Substitutions in an antibody Fv against a Clostridium senegalense protein

The target is the CXXX repeat peptide modification system protein from Clostridium senegalense.

Target sequence: MKVMGYIDTYEKNKILVIYEKMLALKELSYSVEDYVDNKEEKNSLIKSIKLDFSNEEINYEKNWNELIKKYNWKIDSSENLILNFNDNTVLIKE

Starting Fv, with VH and VL each numbered sequentially: VH: EVQLLESGGDLIQPGGSLRLSCAASGVTISDYYMSWVRQAPGKGLEWVSIIGLYSYTSYADSVKGRFTISRDNSKNTLYLQMHSLRAEDTAVYYCARLNSDGSMDVWGKGTTVTVSS VL: DIVMTQSPSFLSASVGDRVTITCRASQGNPLFTAWYQQKPGKAPKLLIQADDTLASGVPSRFSGSGSGTEFTLTISSLQPEDFATYYCQQYGFRTITFGQGTKVEIK

The two are predicted to dock like this:
């Protein structure tokens, strides 16, 4: 991994909230699978959760793009960017 | 009516370069994830590349480092820049629009790339 | 990478038959699955999106189902115009993979 730089706590928290929401949506889908008995209701809830997850992926991309522009990181894609939430370090997976 | 029209396919020698274009009408392509998908003669569909709304791009391992997806929003056009072409890159190349569920609801007619000596 | 394996690779059936094509993911939970029909010399056509949602303009004899790692496309009453190759596609977080295809011929 290569260090790209570090970001401030406000910028870290914006990415972290999106990341945590994506994890929560994934966990919610498992709970719906396990605890909702009505098949039609289950399927409707699962589809809604999956769509919300896909929309958060777009928000994740948007927020990374803002950081790339702000810090002028010379990369072709946000695909391999990783944030260390403990020390605010941004890394790229080579 | 939403239409995608690919162009730029040609006969080219191994090691050569081509740029494919996908002109869109009836849709603003910057609002959608877009993809290139290829199909070798007599073979199945193979995903090649995807471009997101902002900074995201991704590539199949078979083309990574050789192909570059891009778009020009002012021309409403998607591109695939191909370098170091190989015989196995011979295929019909389609551009496609993605829905938020990842399904490809609009496809172009395809453009043919033939890599041969 | 997720591998999507279709079965059968080839089938022959009569007009009016119920046809089922299966697509199995090698691992993980794809976010969504889609199904496509392709006729010779033509671009693929979307049939089913979001696992089980019929795409606009697609006849109701087509249906999709499944969850986890196994997904099916069903044609309830095969018609002569359904001669084609069918592909499944998975979409997971940042991944797209197609199945190898199933060629359907009418007896």

All structures and binding effects described here are predicted, not measured.

The first step is VL D52N, at a CDR-L2 aspartate that forms a salt bridge with target Lys47. This variant is predicted to bind less tightly than the starting Fv, which remains the working design. Its position on the target cannot be modelled reliably. Asparagine keeps the size of aspartate but drops the charge, so the lost attraction to Lys47 is the likely cost.

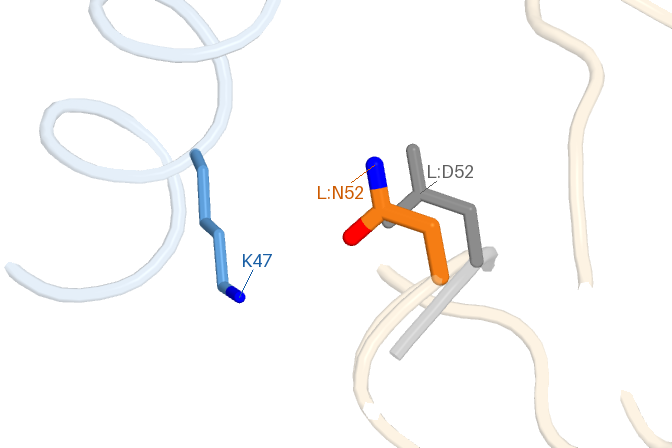
VL D52N beside target Lys47, with the old side chain in gray, the new one in orange and the target in blue. These views use one predicted model apiece and draw its polar contacts as dashes; the discussion ignores those that don't recur across predictions.

Step 2 combines VH Y54F, VH Y56F and VL F32E. Both tyrosines contact target Glu61, with Tyr54 also reaching Lys62 and Asn65 and Tyr56 reaching Glu79, while VL Phe32 rests on target Lys50 and Leu51. Predicted affinity is reduced, and the set is dropped. No dependable complex emerges, so the loss of the hydroxyls cannot be separated from the effect of putting a charge in place of a nonpolar ring.

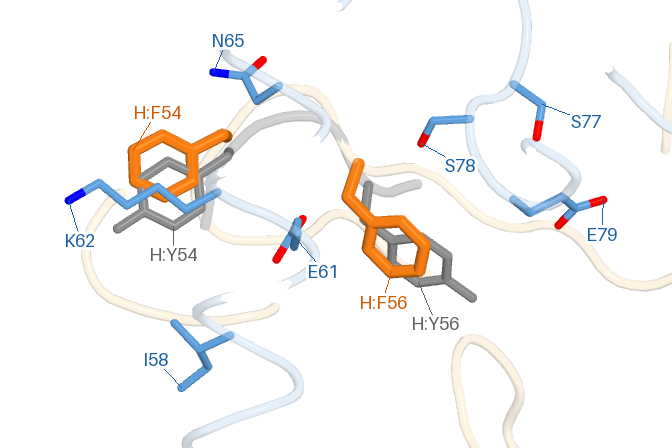
VH Y54F and Y56F near target Glu61, Lys62, Asn65 and Glu79.

Step 3, VL F93L, changes a CDR-L3 ring that lies against target Phe53 and Glu57. Modelled binding resembles that of the working design, which keeps its phenylalanine. Leucine touches the same residues, suggesting that a smaller hydrophobic side chain can do this job.

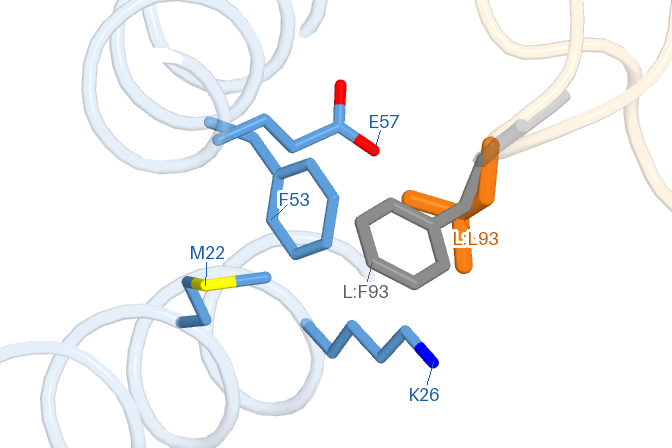
VL F93L with target Met22, Lys26, Phe53 and Glu57.

Step 4 makes VH Y56K, VL D52W and VL F93R. On the target, the tyrosine contacts Glu61 and Glu79, the aspartate pairs with Lys47, and the phenylalanine covers Phe53 and Glu57. With these substitutions the Fv is expected to bind worse, and none is kept. The new contacts are uncertain. Losing the aspartate's charge may contribute, as in the first step, but either of the other changes could too.

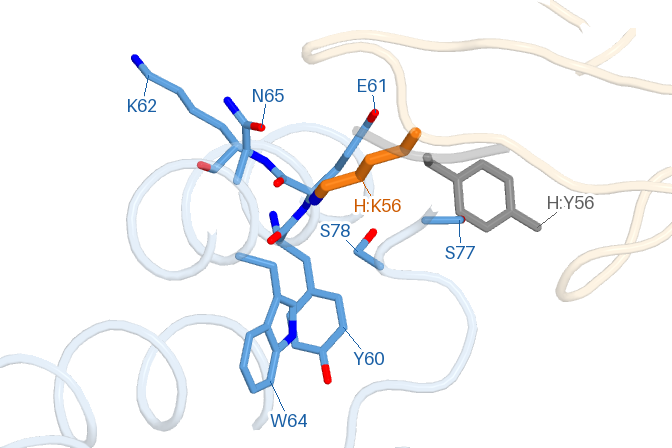
VH Y56K, overlaid on the earlier design's pose, near target Tyr60, Glu61 and Ser78.

Step 5 brings together VH G52K, VH S55L and VL N29A. VH Gly52 grazes target Glu61, and VL Asn29 grazes target Tyr30. VH Ser55 hydrogen-bonds to target Glu61 and Ser78 and touches Asn65. Computed affinity is similar, so the working design stands. VH Lys52 forms salt bridges with target Glu57 and Glu61, VH Leu55 meets target Ile68 and Asp76, and VL Ala29 has no lasting contact. However, VH Tyr33, Leu53, Tyr54 and position 55 lose their hydrogen bonds to Glu61, which may cancel the gains.

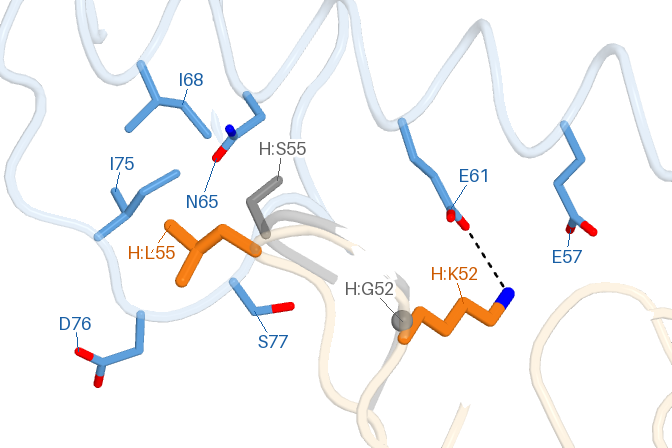
VH S55L and G52K with target Glu57, Glu61, Ile68 and Asp76.

Step 6, VH S58Y, replaces a CDR-H2 serine that hydrogen-bonds to target Glu79. The variant is predicted to bind less tightly than the working design, and serine stays. There is no trustworthy model of the new contacts, but a bulky ring may not fit where the short serine reaches its partner.

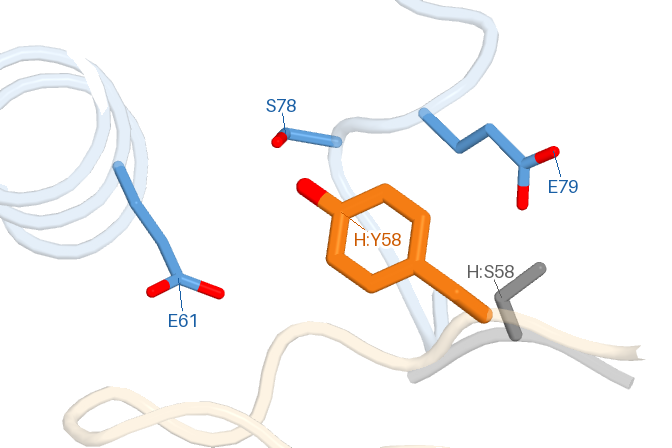
VH S58Y near target Glu61, Ser78 and Glu79.

Step 7 combines VH S55G, VL P30I and VL R94F. The serine contacts target Glu61, Asn65 and Ser78. The proline only brushes target Lys50, as the arginine does Glu57, Tyr60, Ser78 and Glu79. Predicted affinity improves, and this becomes the working design. VH Gly55 keeps the backbone hydrogen bond to Glu61, VL Phe94 settles against that same residue, and VL Ile30 has no stable partner.

Nearby, VH Tyr54 gains contact with target Ile58, and VH Tyr56 with target Tyr60 and Ser78, although some contacts go, including the bond from VL Thr53 to target Lys47. Closer aromatic packing around Glu61 could explain the gain, but no single substitution can be credited.

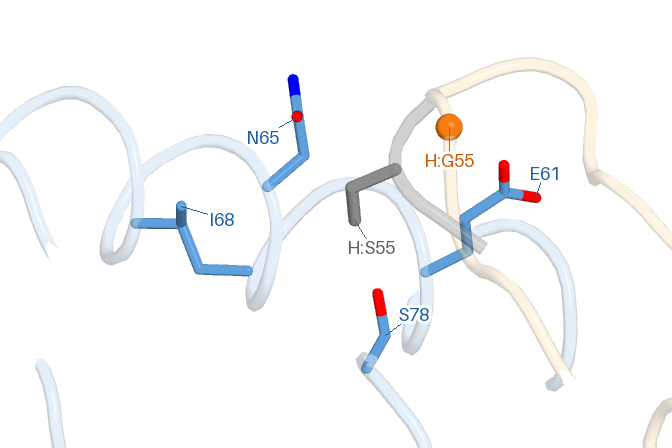
VH S55G with target Glu61, Asn65, Ile68 and Ser78.

Step 8 makes VL N29E and L31K in CDR-L1. Asn29 now skims target Lys26, while Leu31 lies against target Lys50 and Phe53 and bonds to Lys50 through its backbone. Modelled binding trails far behind that of the working design, and the pair is discarded. The bound arrangement is unresolved. A lysine beside target Lys50 could be repelled, though the new glutamate may share the blame.

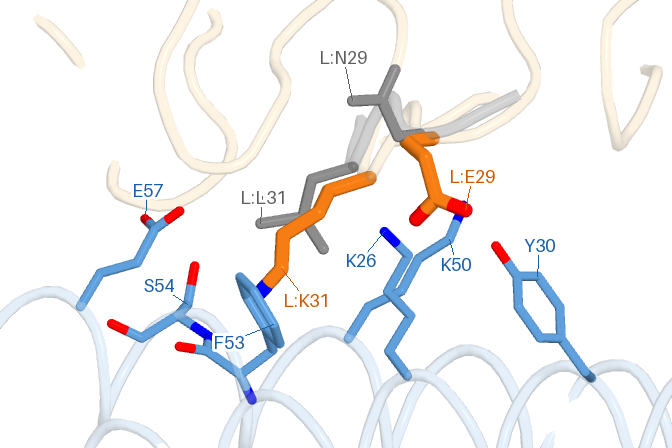
VL L31K and N29E, overlaid on the earlier design's pose, near target Lys26, Tyr30, Lys50 and Phe53.

Step 9 is VH L53R, at a CDR-H2 leucine that touches target Ile58 and makes a backbone hydrogen bond to Glu61. The Fv is expected to bind about equally well, and the working design keeps leucine. Arginine retains the backbone bond but gives up Ile58, so that side-chain contact seems dispensable in this setting.

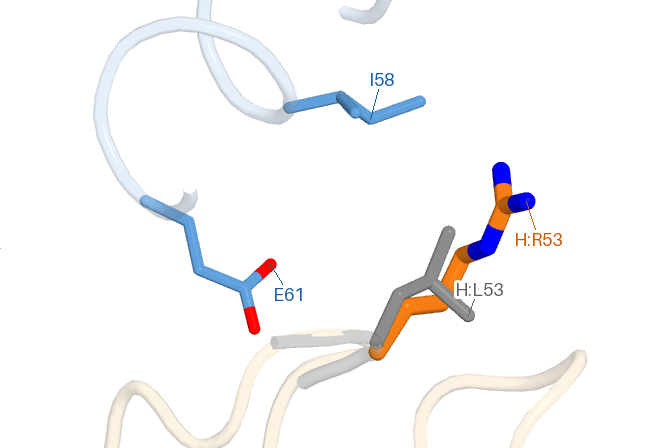
VH L53R beside target Ile58 and Glu61.

Step 10, VL D51N, alters the CDR-L2 aspartate that forms a salt bridge with target Lys50. Computed affinity is much lower, and the aspartate stays. The variant cannot be placed with confidence. Since the shape hardly changes, charge is probably what matters, as at neighbouring VL Asp52.

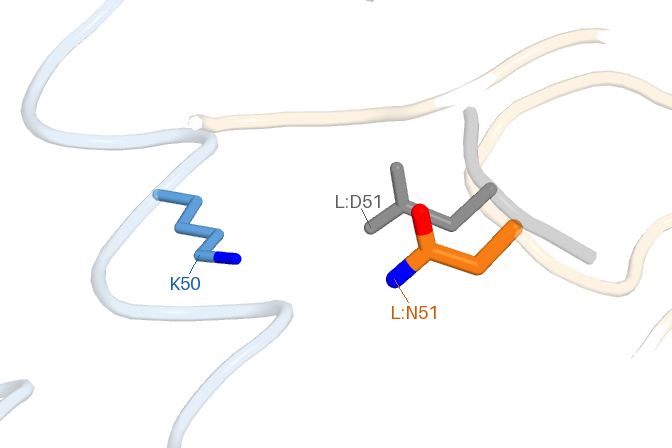
VL D51N beside target Lys50.

Step 11 is VH Y56R. This tyrosine sits against target Tyr60, Glu61, Ser78 and Glu79, with its backbone bonded to Glu61. The variant is predicted to bind more tightly and becomes the working design. Arginine keeps the backbone bond and the packing with Glu61 and Glu79. VH Thr57 trades bonds to target Ser78 for a bond to Ser77, VH Tyr33 reaches target Ile58, and VL Ile30 reaches target Lys26. A long, positive side chain plausibly suits this acidic patch, although it forms no salt bridge in this model.

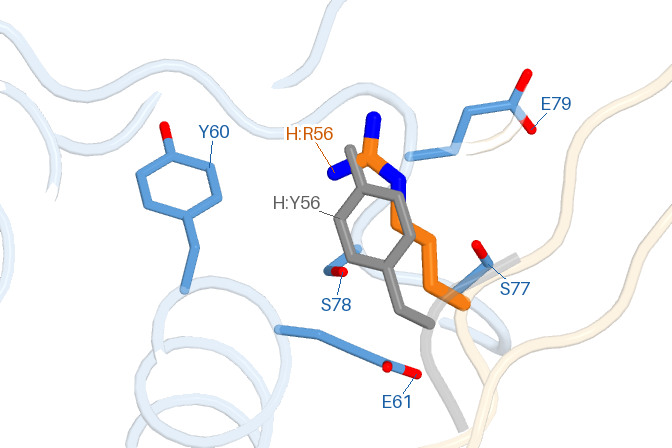
VH Y56R with target Tyr60, Glu61, Ser77, Ser78 and Glu79.

Step 12, VL L31G, removes the side chain of a leucine that by now offers only a backbone hydrogen bond to target Lys50. Predicted affinity improves, and glycine is carried forward. The bond survives, VL Ile30 gains contact with target Leu25, and new hydrogen bonds join VH Tyr33 to target Glu57 and the backbone of VL framework residue Gly68 to target Glu33. Trimming an idle side chain may let the Fv seat more closely.

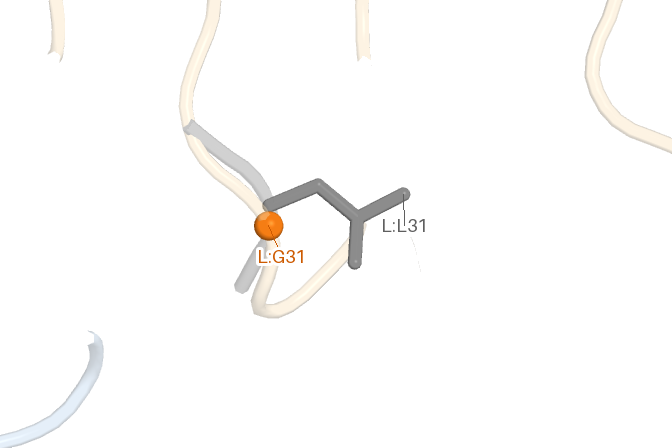
VL L31G, with no target residue close enough to be drawn.

Step 13 tries VH L53R in this new background, where the leucine still contacts target Ile58 and Glu61. Modelled binding trails that of the working design, so leucine remains. Arginine keeps those contacts, and VH Arg56 gains a salt bridge to target Glu79. However, the new bonds from VH Tyr33 and VL Gly68 disappear, along with the packing of VL Tyr91 against target Glu57. The cost appears to arise away from the substituted site.

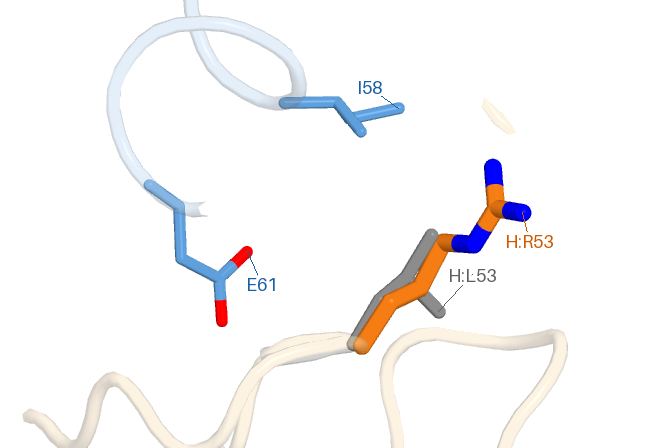
VH L53R with target Ile58 and Glu61.

Step 14, VH R56L, replaces the arginine lying along target Glu61 and Glu79. The Fv is expected to bind worse, and arginine is retained. Leucine holds the backbone bond to Glu61 but touches Ser78 in place of Glu79. VH Tyr33 switches from target Glu57 to Glu61, VH Thr57 rearranges its bonds, and VL Gly68 lets go of target Glu33. A shorter, uncharged side chain seems a poorer match for the acidic patch.

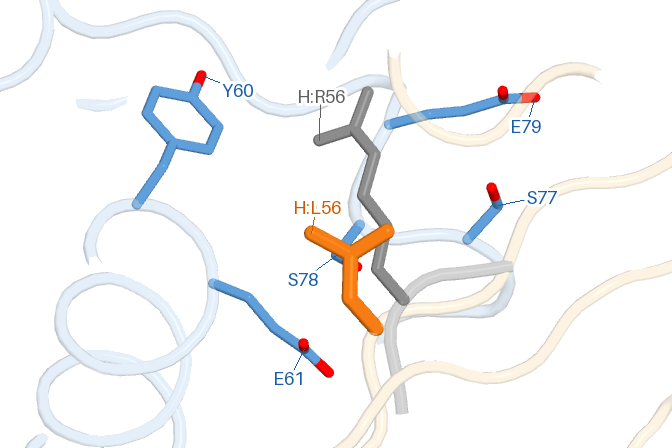
VH R56L with target Glu61, Ser77, Ser78 and Glu79.

Step 15 is VH Y59K, at a CDR-H2 tyrosine in marginal contact with target Glu79. Computed affinity is lower, and the working design stands. Lysine finds no lasting partner despite the nearby acid. VH Tyr33 and VL Tyr91 lose contacts with target Glu57, as does VL Gly68 with target Glu33. The local contacts do not explain these distant losses.

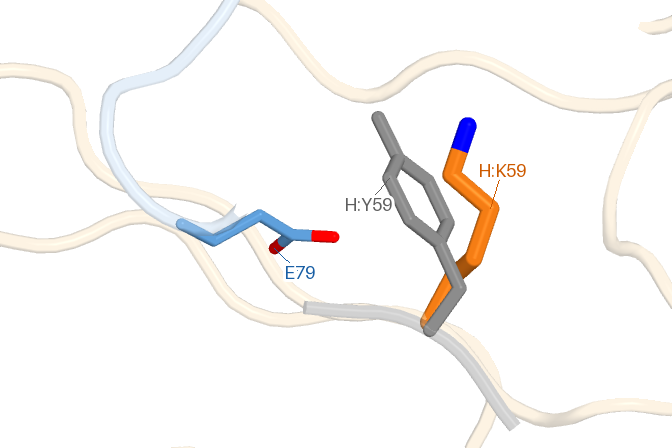
VH Y59K near target Glu79.

Step 16 combines VH L53I, VH R56G and VL F94L. All three old residues contact target Glu61, and they also touch Ile58, Glu79 and Glu57, respectively. The variant is predicted to bind less tightly and is set aside. VH Ile53 only grazes Glu61, VH Gly56 keeps just its backbone bond, and VL Leu94 scarcely reaches Glu57. VH Tyr33 and VL Tyr91 also lose their hydrogen bonds to Glu57. Thinner packing is a likely cause, though each substitution's share is unknown.

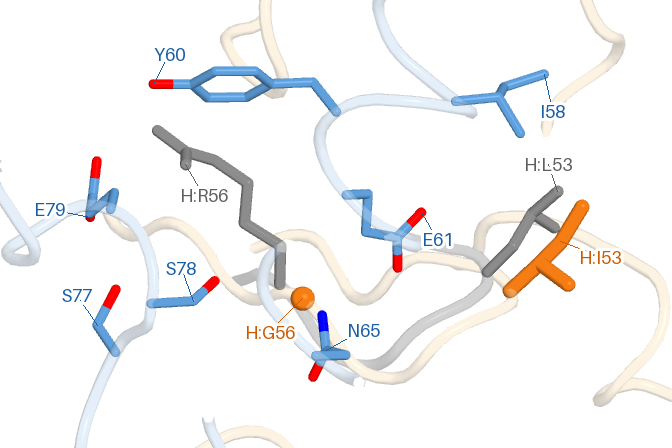
VH R56G and L53I with target Ile58, Tyr60, Glu61 and Glu79.

Step 17 pairs VH L53R with VL G92Y. The leucine contacts target Ile58 and Glu61, while the CDR-L3 glycine has no consistent partner. Predicted affinity improves, and both substitutions are kept. VH Arg53 makes only the backbone bond to Glu61, whereas VL Tyr92 hydrogen-bonds to target Lys26 and packs against Lys26 and Phe53. Backbone bonds from VH Ser100 to target Ser54 and from VL Phe93 to target Glu57 are lost. Because L53R alone fares worse in this same background, the gain probably comes from the tyrosine, though G92Y is not tested by itself.

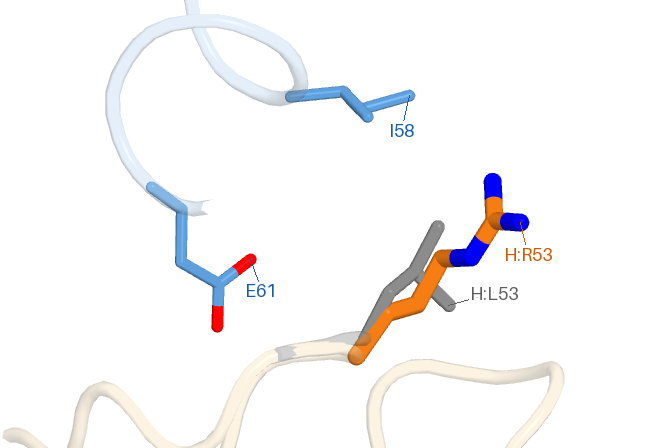
VH L53R next to target Ile58 and Glu61.

This variant is the best overall and is predicted to bind far better than the starting Fv. It carries VH L53R, S55G and Y56R with VL P30I, L31G, G92Y and R94F.

Final Fv: VH: EVQLLESGGDLIQPGGSLRLSCAASGVTISDYYMSWVRQAPGKGLEWVSIIGRYGRTSYADSVKGRFTISRDNSKNTLYLQMHSLRAEDTAVYYCARLNSDGSMDVWGKGTTVTVSS VL: DIVMTQSPSFLSASVGDRVTITCRASQGNIGFTAWYQQKPGKAPKLLIQADDTLASGVPSRFSGSGSGTEFTLTISSLQPEDFATYYCQQYYFFTITFGQGTKVEIK

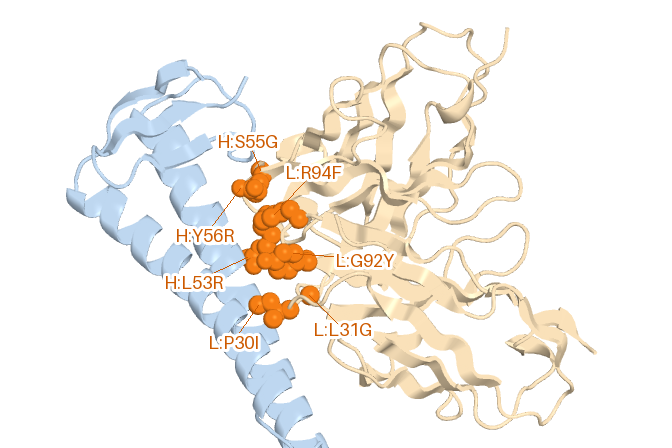
The final complex, with the target in pale blue, the Fv in pale orange and side chains that differ from the start as orange spheres.

Against this target, the predictions favor a binder that holds target Glu61 with the backbone of VH residues 53 to 56. That loop works best with Tyr54 against target Glu61, Lys62 and Asn65, and with arginine rather than tyrosine or leucine at VH 56, beside target Glu79. Serine is preferred to a large ring at VH 58. Aspartates at VL 51 and 52 should face target Lys50 and Lys47, with the charge at 51 appearing especially important.

The predictions also favor aromatic side chains at VL 91 to 94, spread over target Met22, Lys26, Phe53, Glu57, Tyr60 and Glu61, although leucine is tolerated at 93 in the starting Fv. Glycine suits VL 31, between the hydrophobic Ile30 and Phe32. Changes to avoid include neutralizing the VL aspartates, putting lysine at VH 59, and shrinking several side chains around target Glu61 at once. Losing the bond from VH Tyr33 to target Glu57 repeatedly accompanies weaker predicted binding, so a new contact should always be weighed against those it displaces.